# Nanobody notebook: a DUF2147 domain-containing protein

The target is a DUF2147 domain-containing protein from Alphaproteobacteria.

Target sequence, numbered sequentially: MTRFLSWAAALGLAALTAAPALAASASPVGSWEVTTGEARYKITACGDNGELCAKLIWLRDDQRTEQNLAVLNKYVVRGAEQTTANEWQGNVLFDGKAYEGRMTLKSTNYMTLKGCSGILCQTYQLTRI

Starting nanobody, also numbered sequentially: QVQLQESGGGLVQAGGSLRLSCTASGRTFSLYAMGWFRQAPGKEREFVATVNPYGTSTDYADSVKGRFTISRDNAKNTVYLQMNSLKPEDTAVYYCAAAENTPNFGPIKFTYWGQGTQVTVSS

Predicted complex (target, then binder):
């Protein structure tokens, strides 16, 4: 009788348990902070076809102006529809108007959001928290 | 909330180069997108270049693309415009401008302006 089978049992199970293939999360859902540190957002599903919404959930103390507090705890991105595996496009609500917004998931924990009025675009950088 | 001061303007021959600087004081510079605009006599102010707060995204007017480079040094609270291959039609007052990030992801809106610096390109 060989002792080789005892060692083999430890072999077959160890290799494949750490398959966190979904750790890259194909979704912006979760909580995020702008890389400059002044604001935090919660992104949730808000429609029947995987649409996403972003809510402003926190402002750093020096950013709690009357104007900014007016949007605190409100949705600032609405109805973002997935356009590619890592991109969503929806409406940014600014100054009483809706503008085109594009969310791009760059990695599990990093994304950008671009808000545009014609060719004048601002790109915001966010990290997952 | 932010004060902007341009420098580096002057007289230069066509084909020459200049580097403009704009130093910001007041609120934290890294909260602002920065831009350069220019105004020639009798013309409206026009967009030249912009750089996002992080220094990672730039945009240019078609008339300067390939000749001008915007950059920023957040440690020095300074934005630069490197102007190469200058032409007489580049003659203008050049203005530094700043746009604050907004928590609702607004498009760029320049609300802070410097006093301007004259650039004159002779032929």
């Amino acid at each position: 009788m060989t002792r080789f089978l005892s060692w083999a049992a430890a072999l077959g199970l160890a290799a494949l348990t750490a398959a966190p293939a979904l750790a890259a999360s194909a979704s912006p859902v979760g909580s995020w902070e702008v890389t400059t540190g002044e604001a935090r957002y919660k992104i949730t599903a808000c429609g029947d076809n995987g649409e996403l919404c972003a809510k402003l959930i926190w402002l750093r103390d020096d950013q709690r102006t009357e104007q900014n507090l007016a949007v605190l705890n409100k949705y600032v991105v609405r109805g973002a529809e997935q356009t590619t595996a890592n991109e969503w496009q929806g409406n940014v609500l600014f100054d009483g108007k809706a503008y085109e917004g594009r969310m791009t998931l760059k990695s599990t924990n990093y994304m950008t959001l671009k808000g545009c009025s014609g060719i004048l675009c601002q790109t915001y950088q966010l990290t997952r928290i | 909330q932010v004060q902007l001061q341009e420098s580096g303007g002057g007289l230069v021959q066509a084909g020459g180069s200049l580097r403009l600087s704009c130093t910001a004081s007041g609120r934290t510079f890294s909260l602002y997108a920065m831009g350069w605009f220019r105004q020639a006599p009798g013309k409206e102010r026009e967009f030249v270049a912009t750089v996002n707060p992080y220094g990672t995204s730039t945009d240019y007017a078609d008339s300067v693309k390939g000749r001008f480079t915007i950059s920023r040094d957040n440690a020095k609270n300074t934005v630069y415009l490197q102007m190469n291959s200058l032409k007489p039609e580049d003659t203008a007052v050049y203005y530094c401008a700043a746009a604050e990030n907004t928590p609702n992801f607004g498009p760029i809106k320049f609300t802070y302006w410097g006093q301007g610096t004259q650039v004159t390109v002779s032929s």

The structures and binding outcomes below were all computed by a prediction model; none was measured.

## D59E, P103F, N104S

The first mutant combined D59E in CDR2 with P103F and N104S in CDR3. It is computed to be favorable, a plain gain over the starting design, and became the template.

P103 had packed on the target's L56, L59 and N68, with a backbone hydrogen bond to Y41. F103 kept the two leucines and added V34, E38, A39, Q63 and Y124, while its backbone bonded to both Y41 and N68. N104 had packed on V76 and F94 and used its side chain to bond the backbone of L93; S104 kept only a contact with V71. D59 had grazed I119, and E59 made no steady contact. The binder also shifted in its modelled pose. The larger aromatic at 103 probably helped by covering more nonpolar surface, but the three swaps were not separated.

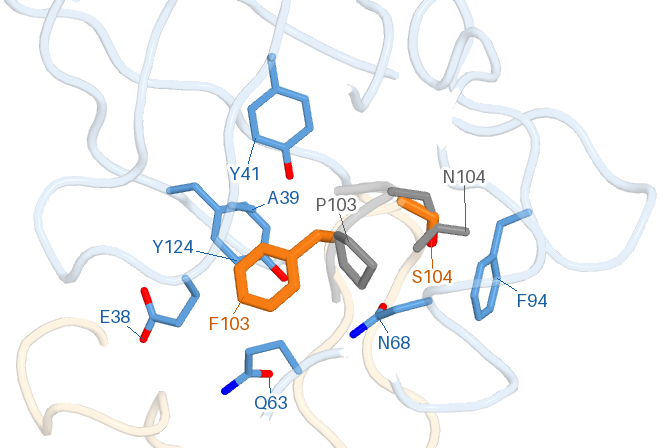
Close-up of P103F and N104S, with the old side chains in gray, the new ones in orange and the target's E38, A39, Y41, Q63, N68, F94 and Y124 in blue. In every panel, a dashed line is a polar contact in that particular model; only those that persist from model to model count as bonds in the text.

## L31E, E59Y, F105K

This mutant changed L31 in CDR1, E59 in CDR2 and F105 in CDR3. Predicted affinity falls sharply, and the template stayed as it was.

In the template, F105 sat among the target's Y41, V76, V77, V92, L113 and Y124, a largely nonpolar setting. L31 lightly touched D62 and Q63, and E59 had no steady partner. The model could not place the mutant reliably, so its new contacts can't be read. Lysine's positive charge is probably a poor match for the surroundings of F105, though the other two swaps may share the blame.

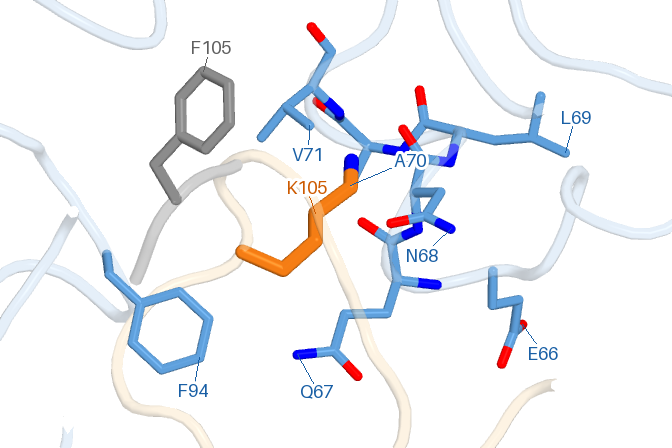
Close-up of F105K, laid onto the earlier design's pose, with the target's E66, Q67, N68, L69, A70, V71 and F94.

## L31I

Here a single CDR1 leucine became isoleucine. The mutant scores level with the template, which was kept.

L31 had made only light contact with the target's D62 and Q63. I31 did the same and also brushed T65. The two side chains are equally nonpolar and similar in size, which likely explains why so little changed.

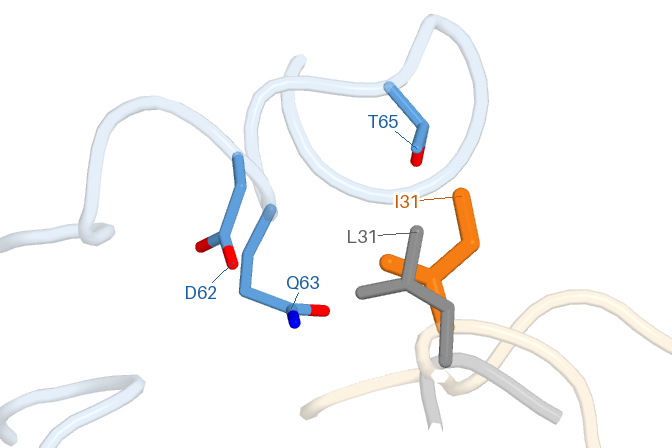
Close-up of L31I, with the target's D62, Q63 and T65.

## E59N, F103I, S104Y

This mutant joined one CDR2 swap, E59N, to two neighboring CDR3 swaps, F103I and S104Y. It scores far below the template and was not carried forward.

F103 was the broad contact here, reaching the target's V34, E38, A39, L56, L59, Q63 and Y124, with backbone hydrogen bonds to Y41 and N68. S104 touched only V71, and E59 had no steady contact. No trustworthy pose came back for the mutant. Tyrosine is far bulkier than serine, so crowding at 104 may have contributed, but the test does not isolate it.

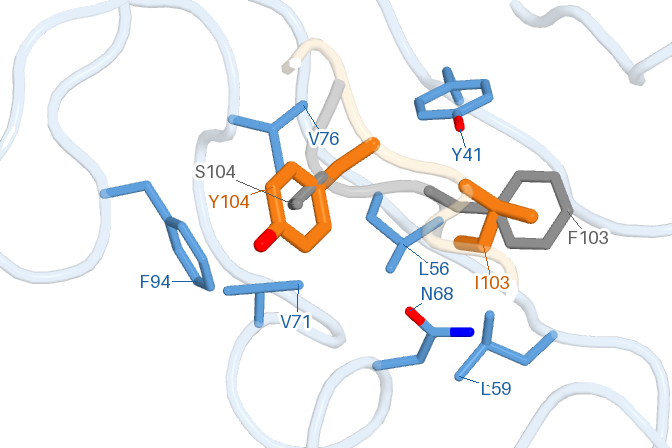
Close-up of F103I and S104Y, with the target's Y41, L56, L59, N68, V71, V76 and F94.

## N101K, F103N, P107V

All three swaps fell in CDR3. Together they are predicted to destabilize the complex severely, and the template stood.

N101 had hydrogen-bonded to the target's Y124, F103 had held its wide patch around L56 and L59, and P107 had packed on F94, Y99 and S117. The mutant's own interface was too uncertain to interpret. Asparagine is smaller and more polar than phenylalanine, so F103N probably gave up much of the nonpolar packing; how much N101K and P107V added is unknown.

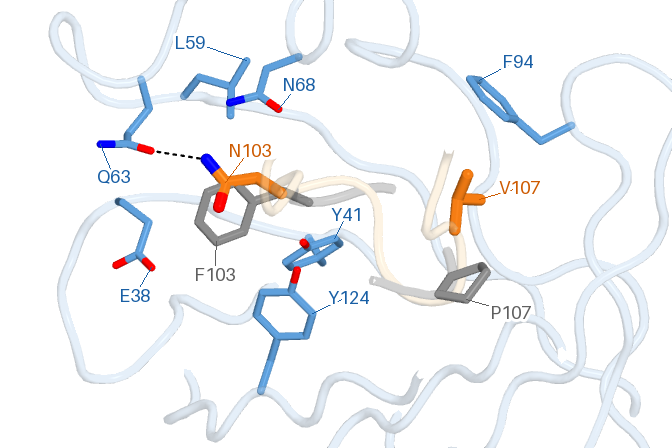
Close-up of F103N and P107V, with the target's E38, Y41, L59, Q63, N68, F94 and Y124.

## L31H, E59A, T102N

This mutant touched all three loops: L31H in CDR1, E59A in CDR2 and T102N in CDR3. The modelled interface improves plainly, and all three swaps entered the template.

H31 packed on the target's D62, where L31 had only grazed it. A59 lightly touched I119, where E59 had found nothing steady. T102 had packed on Q67, hydrogen-bonded to Q122 and made a backbone hydrogen bond to Y124. N102 kept the Q67 packing and the backbone bond, added packing on F94 and lost the bond to Q122. These are modest exchanges, and they don't show which swap produced the gain.

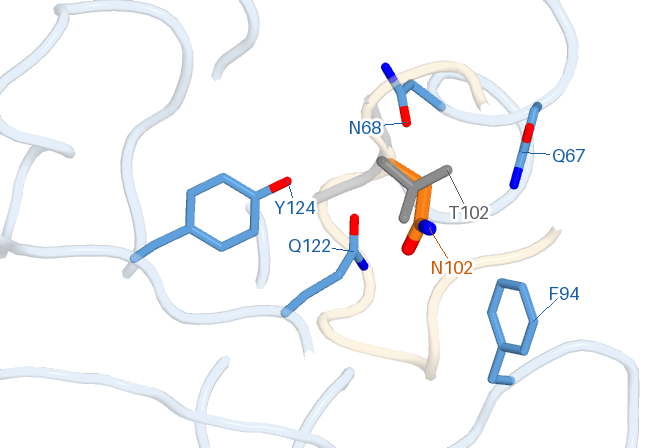
Close-up of T102N, with the target's Q67, N68, F94, Q122 and Y124.

## F105M

A single CDR3 swap replaced phenylalanine with methionine. Predicted affinity holds about steady, so the template was left unchanged.

F105 had packed on the target's Y41, V76, V92, L113 and Y124. M105 lost Y41 but kept the other four and added V77 and K114. Methionine is also large and nonpolar, which probably lets it fill the same space without an aromatic ring.

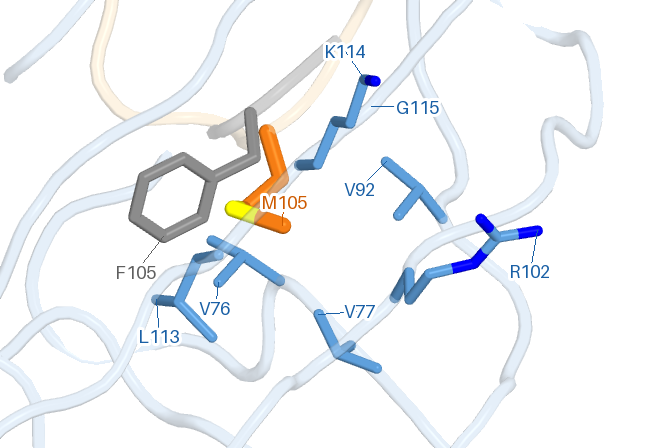
Close-up of F105M, with the target's V76, V77, V92, R102, L113, K114 and G115.

## E100F, G106R, P107D

Three more CDR3 positions changed together. The mutant is computed to be strongly unfavorable and was dropped.

In the template, E100 only skimmed the target's T65 and Q67, G106 made a backbone hydrogen bond to Q122, and P107 packed on F94, Y99 and S117. The mutant's placement was unreliable, so none of the new side chains can be assigned a partner. P107D puts a negative charge where a nonpolar residue had met two aromatics, a likely penalty, though G106R also brought a large charged side chain to a spot that had none.

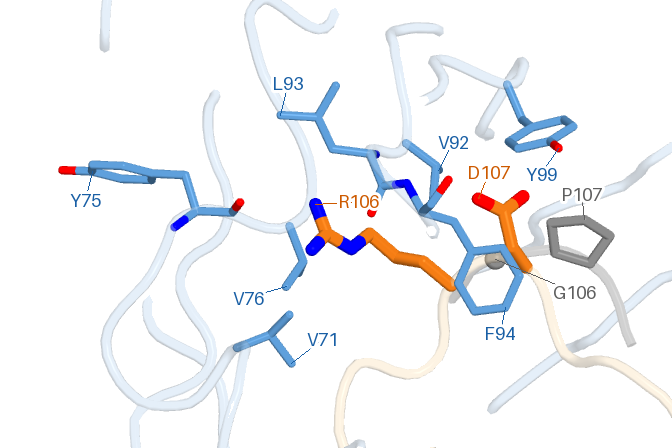
Close-up of G106R and P107D, laid onto the earlier design's pose, with the target's V71, Y75, V76, V92, L93, F94 and Y99.

## N102T, F105Y, I108D

This CDR3 mutant put threonine back at 102 and added F105Y and I108D. The modelled interface deteriorates badly, and the template was retained.

N102 had packed on the target's Q67 and F94, with a backbone hydrogen bond to Y124. F105 had filled its nonpolar site, and I108 had packed on C121 and Q122. The model gave no dependable arrangement for the replacements. I108D trades a nonpolar side chain for a charged one, which probably costs packing, but the harm can't be divided among the three.

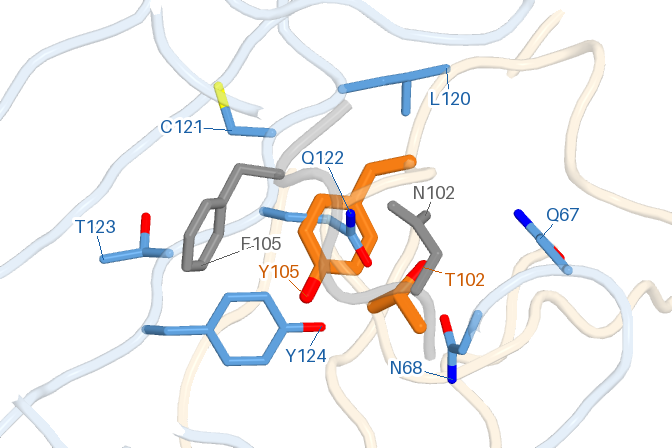
Close-up of N102T and F105Y, laid onto the earlier design's pose, with the target's Q67, N68, L120, C121, Q122, T123 and Y124.

## N102T, F103P, S104L

This mutant returned 102 and 103 to their starting residues, threonine and proline, and placed leucine at 104. It scores far below the template, which did not change.

The template's F103 packed on the target's E38, A39, L56, L59, Q63 and Y124 and made backbone hydrogen bonds to Y41 and N68. N102 packed on Q67 and F94, and S104 met V71. The pose was again too doubtful to show what replaced them. Proline at 103 had been workable in the starting design, so the bulk of S104L is a reasonable suspect, but not a proven one.

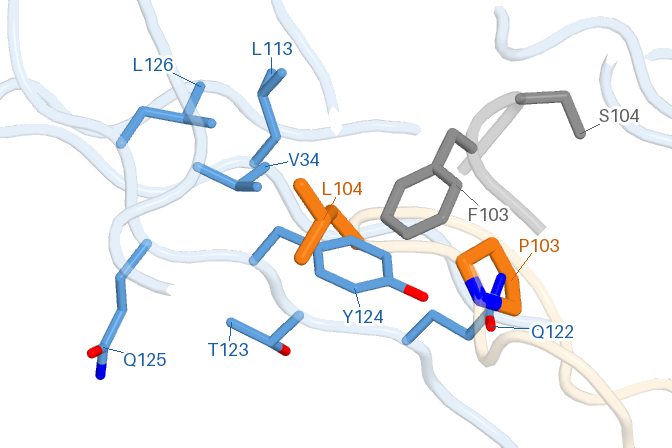
Close-up of F103P and S104L, laid onto the earlier design's pose, with the target's V34, L113, Q122, T123, Y124, Q125 and L126.

## A33I, A59E, F103L

One swap fell in each loop: A33I in CDR1, A59E in CDR2 and F103L in CDR3. Together they are predicted to stabilize the complex, a plain improvement, and they became part of the template.

A59 had barely met the target's I119; E59 packed on C121 and hydrogen-bonded to T123. L103 kept E38, A39, L59, Q63 and Y124, lost L56, packed on N68 and retained both backbone hydrogen bonds. I33 only grazed Q122. Elsewhere, Y54 exchanged a hydrogen bond to E38 for one to R60, T56 gained a backbone hydrogen bond to Q125, and the side chain of S57 bonded to the backbone of T123. F105 lost V76, and G106 lost its bond to Q122. Glutamate can form a hydrogen bond that alanine's side chain cannot, so A59E plausibly helped, though it was not tested alone.

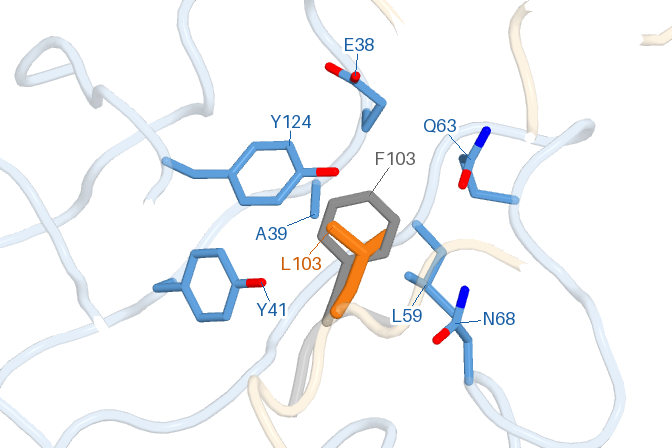
Close-up of F103L, with the target's E38, A39, Y41, L59, Q63, N68 and Y124.

## S104M

This was a lone CDR3 swap from a small polar residue to a long nonpolar one. Predicted affinity drops steeply, and serine stayed in the template.

At the site itself, contact grew: S104 had touched only the target's V71, while M104 packed on Q67, V71, V76 and F94. F105 also gained V77. The losses lay in other parts of the binder. Framework residue F47 left I119, T56 lost its backbone hydrogen bond to Q125, and S57 lost its bond to the backbone of T123. The larger side chain probably fit only at the expense of these contacts.

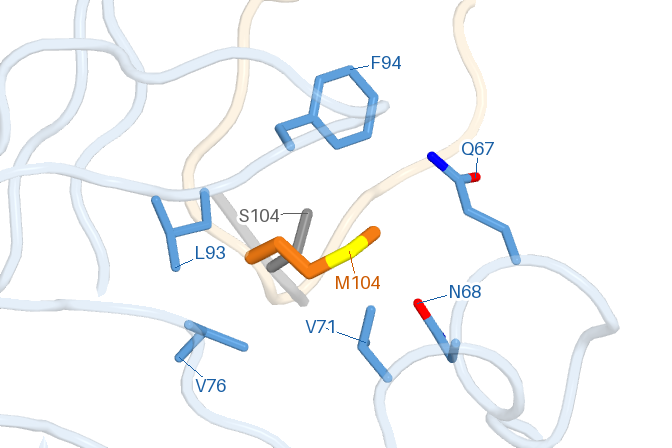
Close-up of S104M, with the target's Q67, N68, V71, V76, L93 and F94.

## H31L

This CDR1 swap put back the leucine of the starting design. The mutant scores plainly above the template and replaced it.

Both H31 and L31 packed on the target's D62, and no other contact change stood out. The listed contacts therefore do not explain the gain.

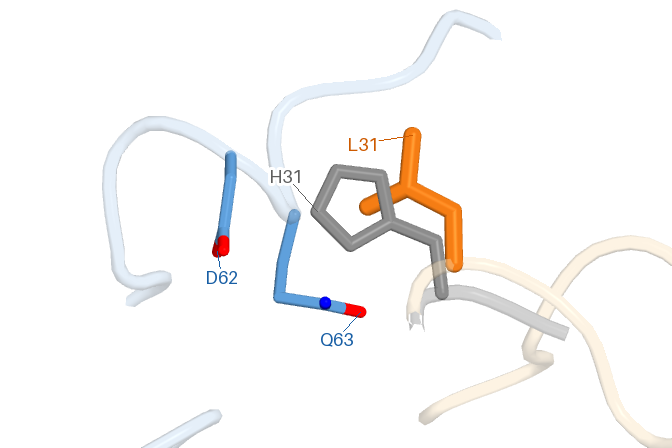
Close-up of H31L, with the target's D62 and Q63.

## T56I, L103Y, P107E

One CDR2 swap, T56I, was combined with L103Y and P107E in CDR3. The mutant is computed to be highly unfavorable, and the template remained in place.

T56 had hydrogen-bonded to the target's Q125; I56 packed on T36 and Q125 instead. Y103 kept most of L103's contacts and both backbone hydrogen bonds but lost packing on N68. P107 had packed on F94, Y99 and S117, whereas E107 kept only Y99. N101 also lost a backbone hydrogen bond to N68, and F105 lost Q122. A charged glutamate is probably a poor substitute for proline beside F94, but the three swaps can't be ranked.

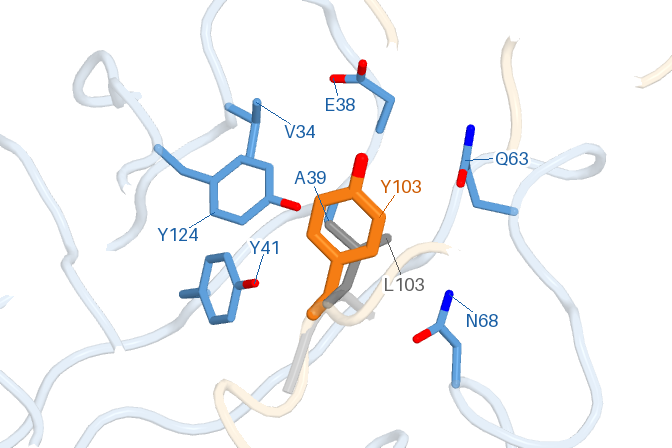
Close-up of L103Y, with the target's V34, E38, A39, Y41, Q63, N68 and Y124.

## P53V, Y54L, L103S

Two adjacent CDR2 swaps, P53V and Y54L, joined L103S in CDR3. Predicted affinity falls by a large margin, and none of the three was kept.

Y54 had packed on the target's T36 and E38 and hydrogen-bonded to R60; L54 kept only T36. S103 held both backbone hydrogen bonds and added one from its side chain to N68, but its packing shrank to L56 and N68. P53 had merely brushed Y124, and V53 had no steady contact. N52 lost Y124, T56 lost Q125, and S57 lost the backbone of T123. Leucine's side chain cannot hydrogen-bond to R60 as tyrosine's did, one likely cost among several.

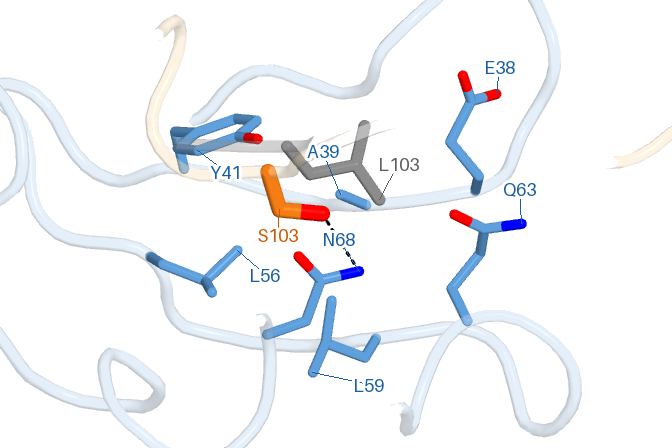
Close-up of L103S, with the target's E38, A39, Y41, L56, L59, Q63 and N68.

## Y54W

This single CDR2 swap exchanged one aromatic residue for a larger one. It is predicted to destabilize the complex strongly, so Y54 stayed.

W54 packed on the target's T36, E38 and Y124 and hydrogen-bonded to T36 and E38, but the bond to R60 disappeared. Nearby, N52 lost Y124, T56 lost its hydrogen bond to Q125, and S57 lost its bond to the backbone of T123. Tryptophan's extra size probably disturbed these neighbors, outweighing its own added contacts.

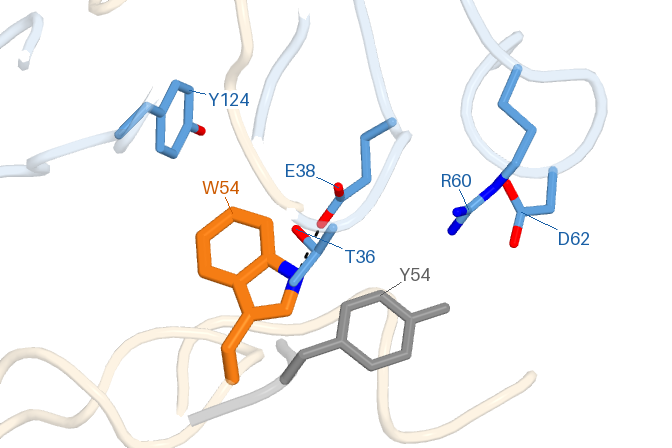
Close-up of Y54W, with the target's T36, E38, R60, D62 and Y124.

## The best design

The best design is the template set by H31L. Compared with the start, it carries A33I, D59E, T102N, P103L and N104S, with the original L31 restored. It is predicted to bind far better than the starting design, and its modelled interface is confident.

Final nanobody sequence: QVQLQESGGGLVQAGGSLRLSCTASGRTFSLYIMGWFRQAPGKEREFVATVNPYGTSTEYADSVKGRFTISRDNAKNTVYLQMNSLKPEDTAVYYCAAAENNLSFGPIKFTYWGQGTQVTVSS

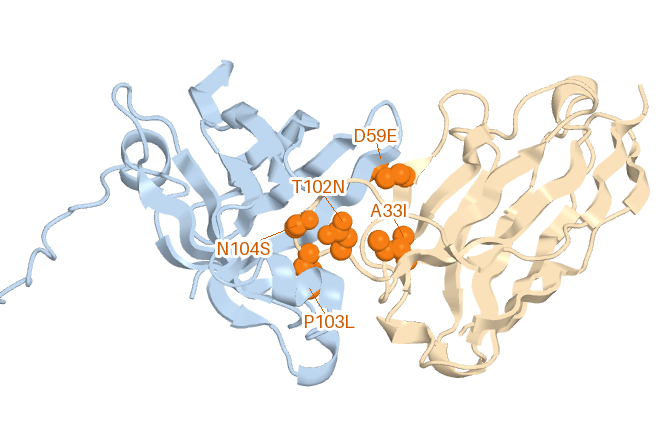
The whole final complex, with the target in pale blue, the binder in pale orange and the side chains that differ from the start as orange spheres.

## What this target wants from a binder

The predictions favor a CDR3 that presents nonpolar side chains to the target, supported by a polar CDR2. At 103, phenylalanine and leucine both appeared in improved designs, packing near A39 and L59 while the backbone bonded to Y41 and N68. Isoleucine, asparagine, proline, tyrosine and serine there all came in losing combinations, so none is ruled out individually.

Position 105 suits a large nonpolar residue: phenylalanine and methionine scored alike among Y41, V92, L113 and Y124. Lysine and tyrosine appeared only in failed groups. P107, against F94, Y99 and S117, and I108, against Q122, are best kept. Charge at either position is a sensible thing to avoid, though it was never tested alone.

Position 104 favors a small side chain. Methionine failed by itself despite touching more of the target, and tyrosine and leucine failed in company. Asparagine at 101 and 102 supplies polar contacts around Q63, Q67, Q122 and Y124, but its separate value was not isolated.

In CDR2, Y54 should stay, since tryptophan alone was strongly unfavorable. T56 and S57 offer hydrogen bonds to Q125 and T123 that vanished in several losing mutants. Glutamate at 59 can reach T123, although it made no steady contact in an earlier template. In CDR1, leucine at 31 is favored over histidine beside D62, and isoleucine matched leucine when tested.

The broader lesson is that adding contacts at one position is not enough. S104M and Y54W both did so, and both lost contacts elsewhere and scored far worse. The predictions favor swaps that fit their site and leave neighboring contacts intact.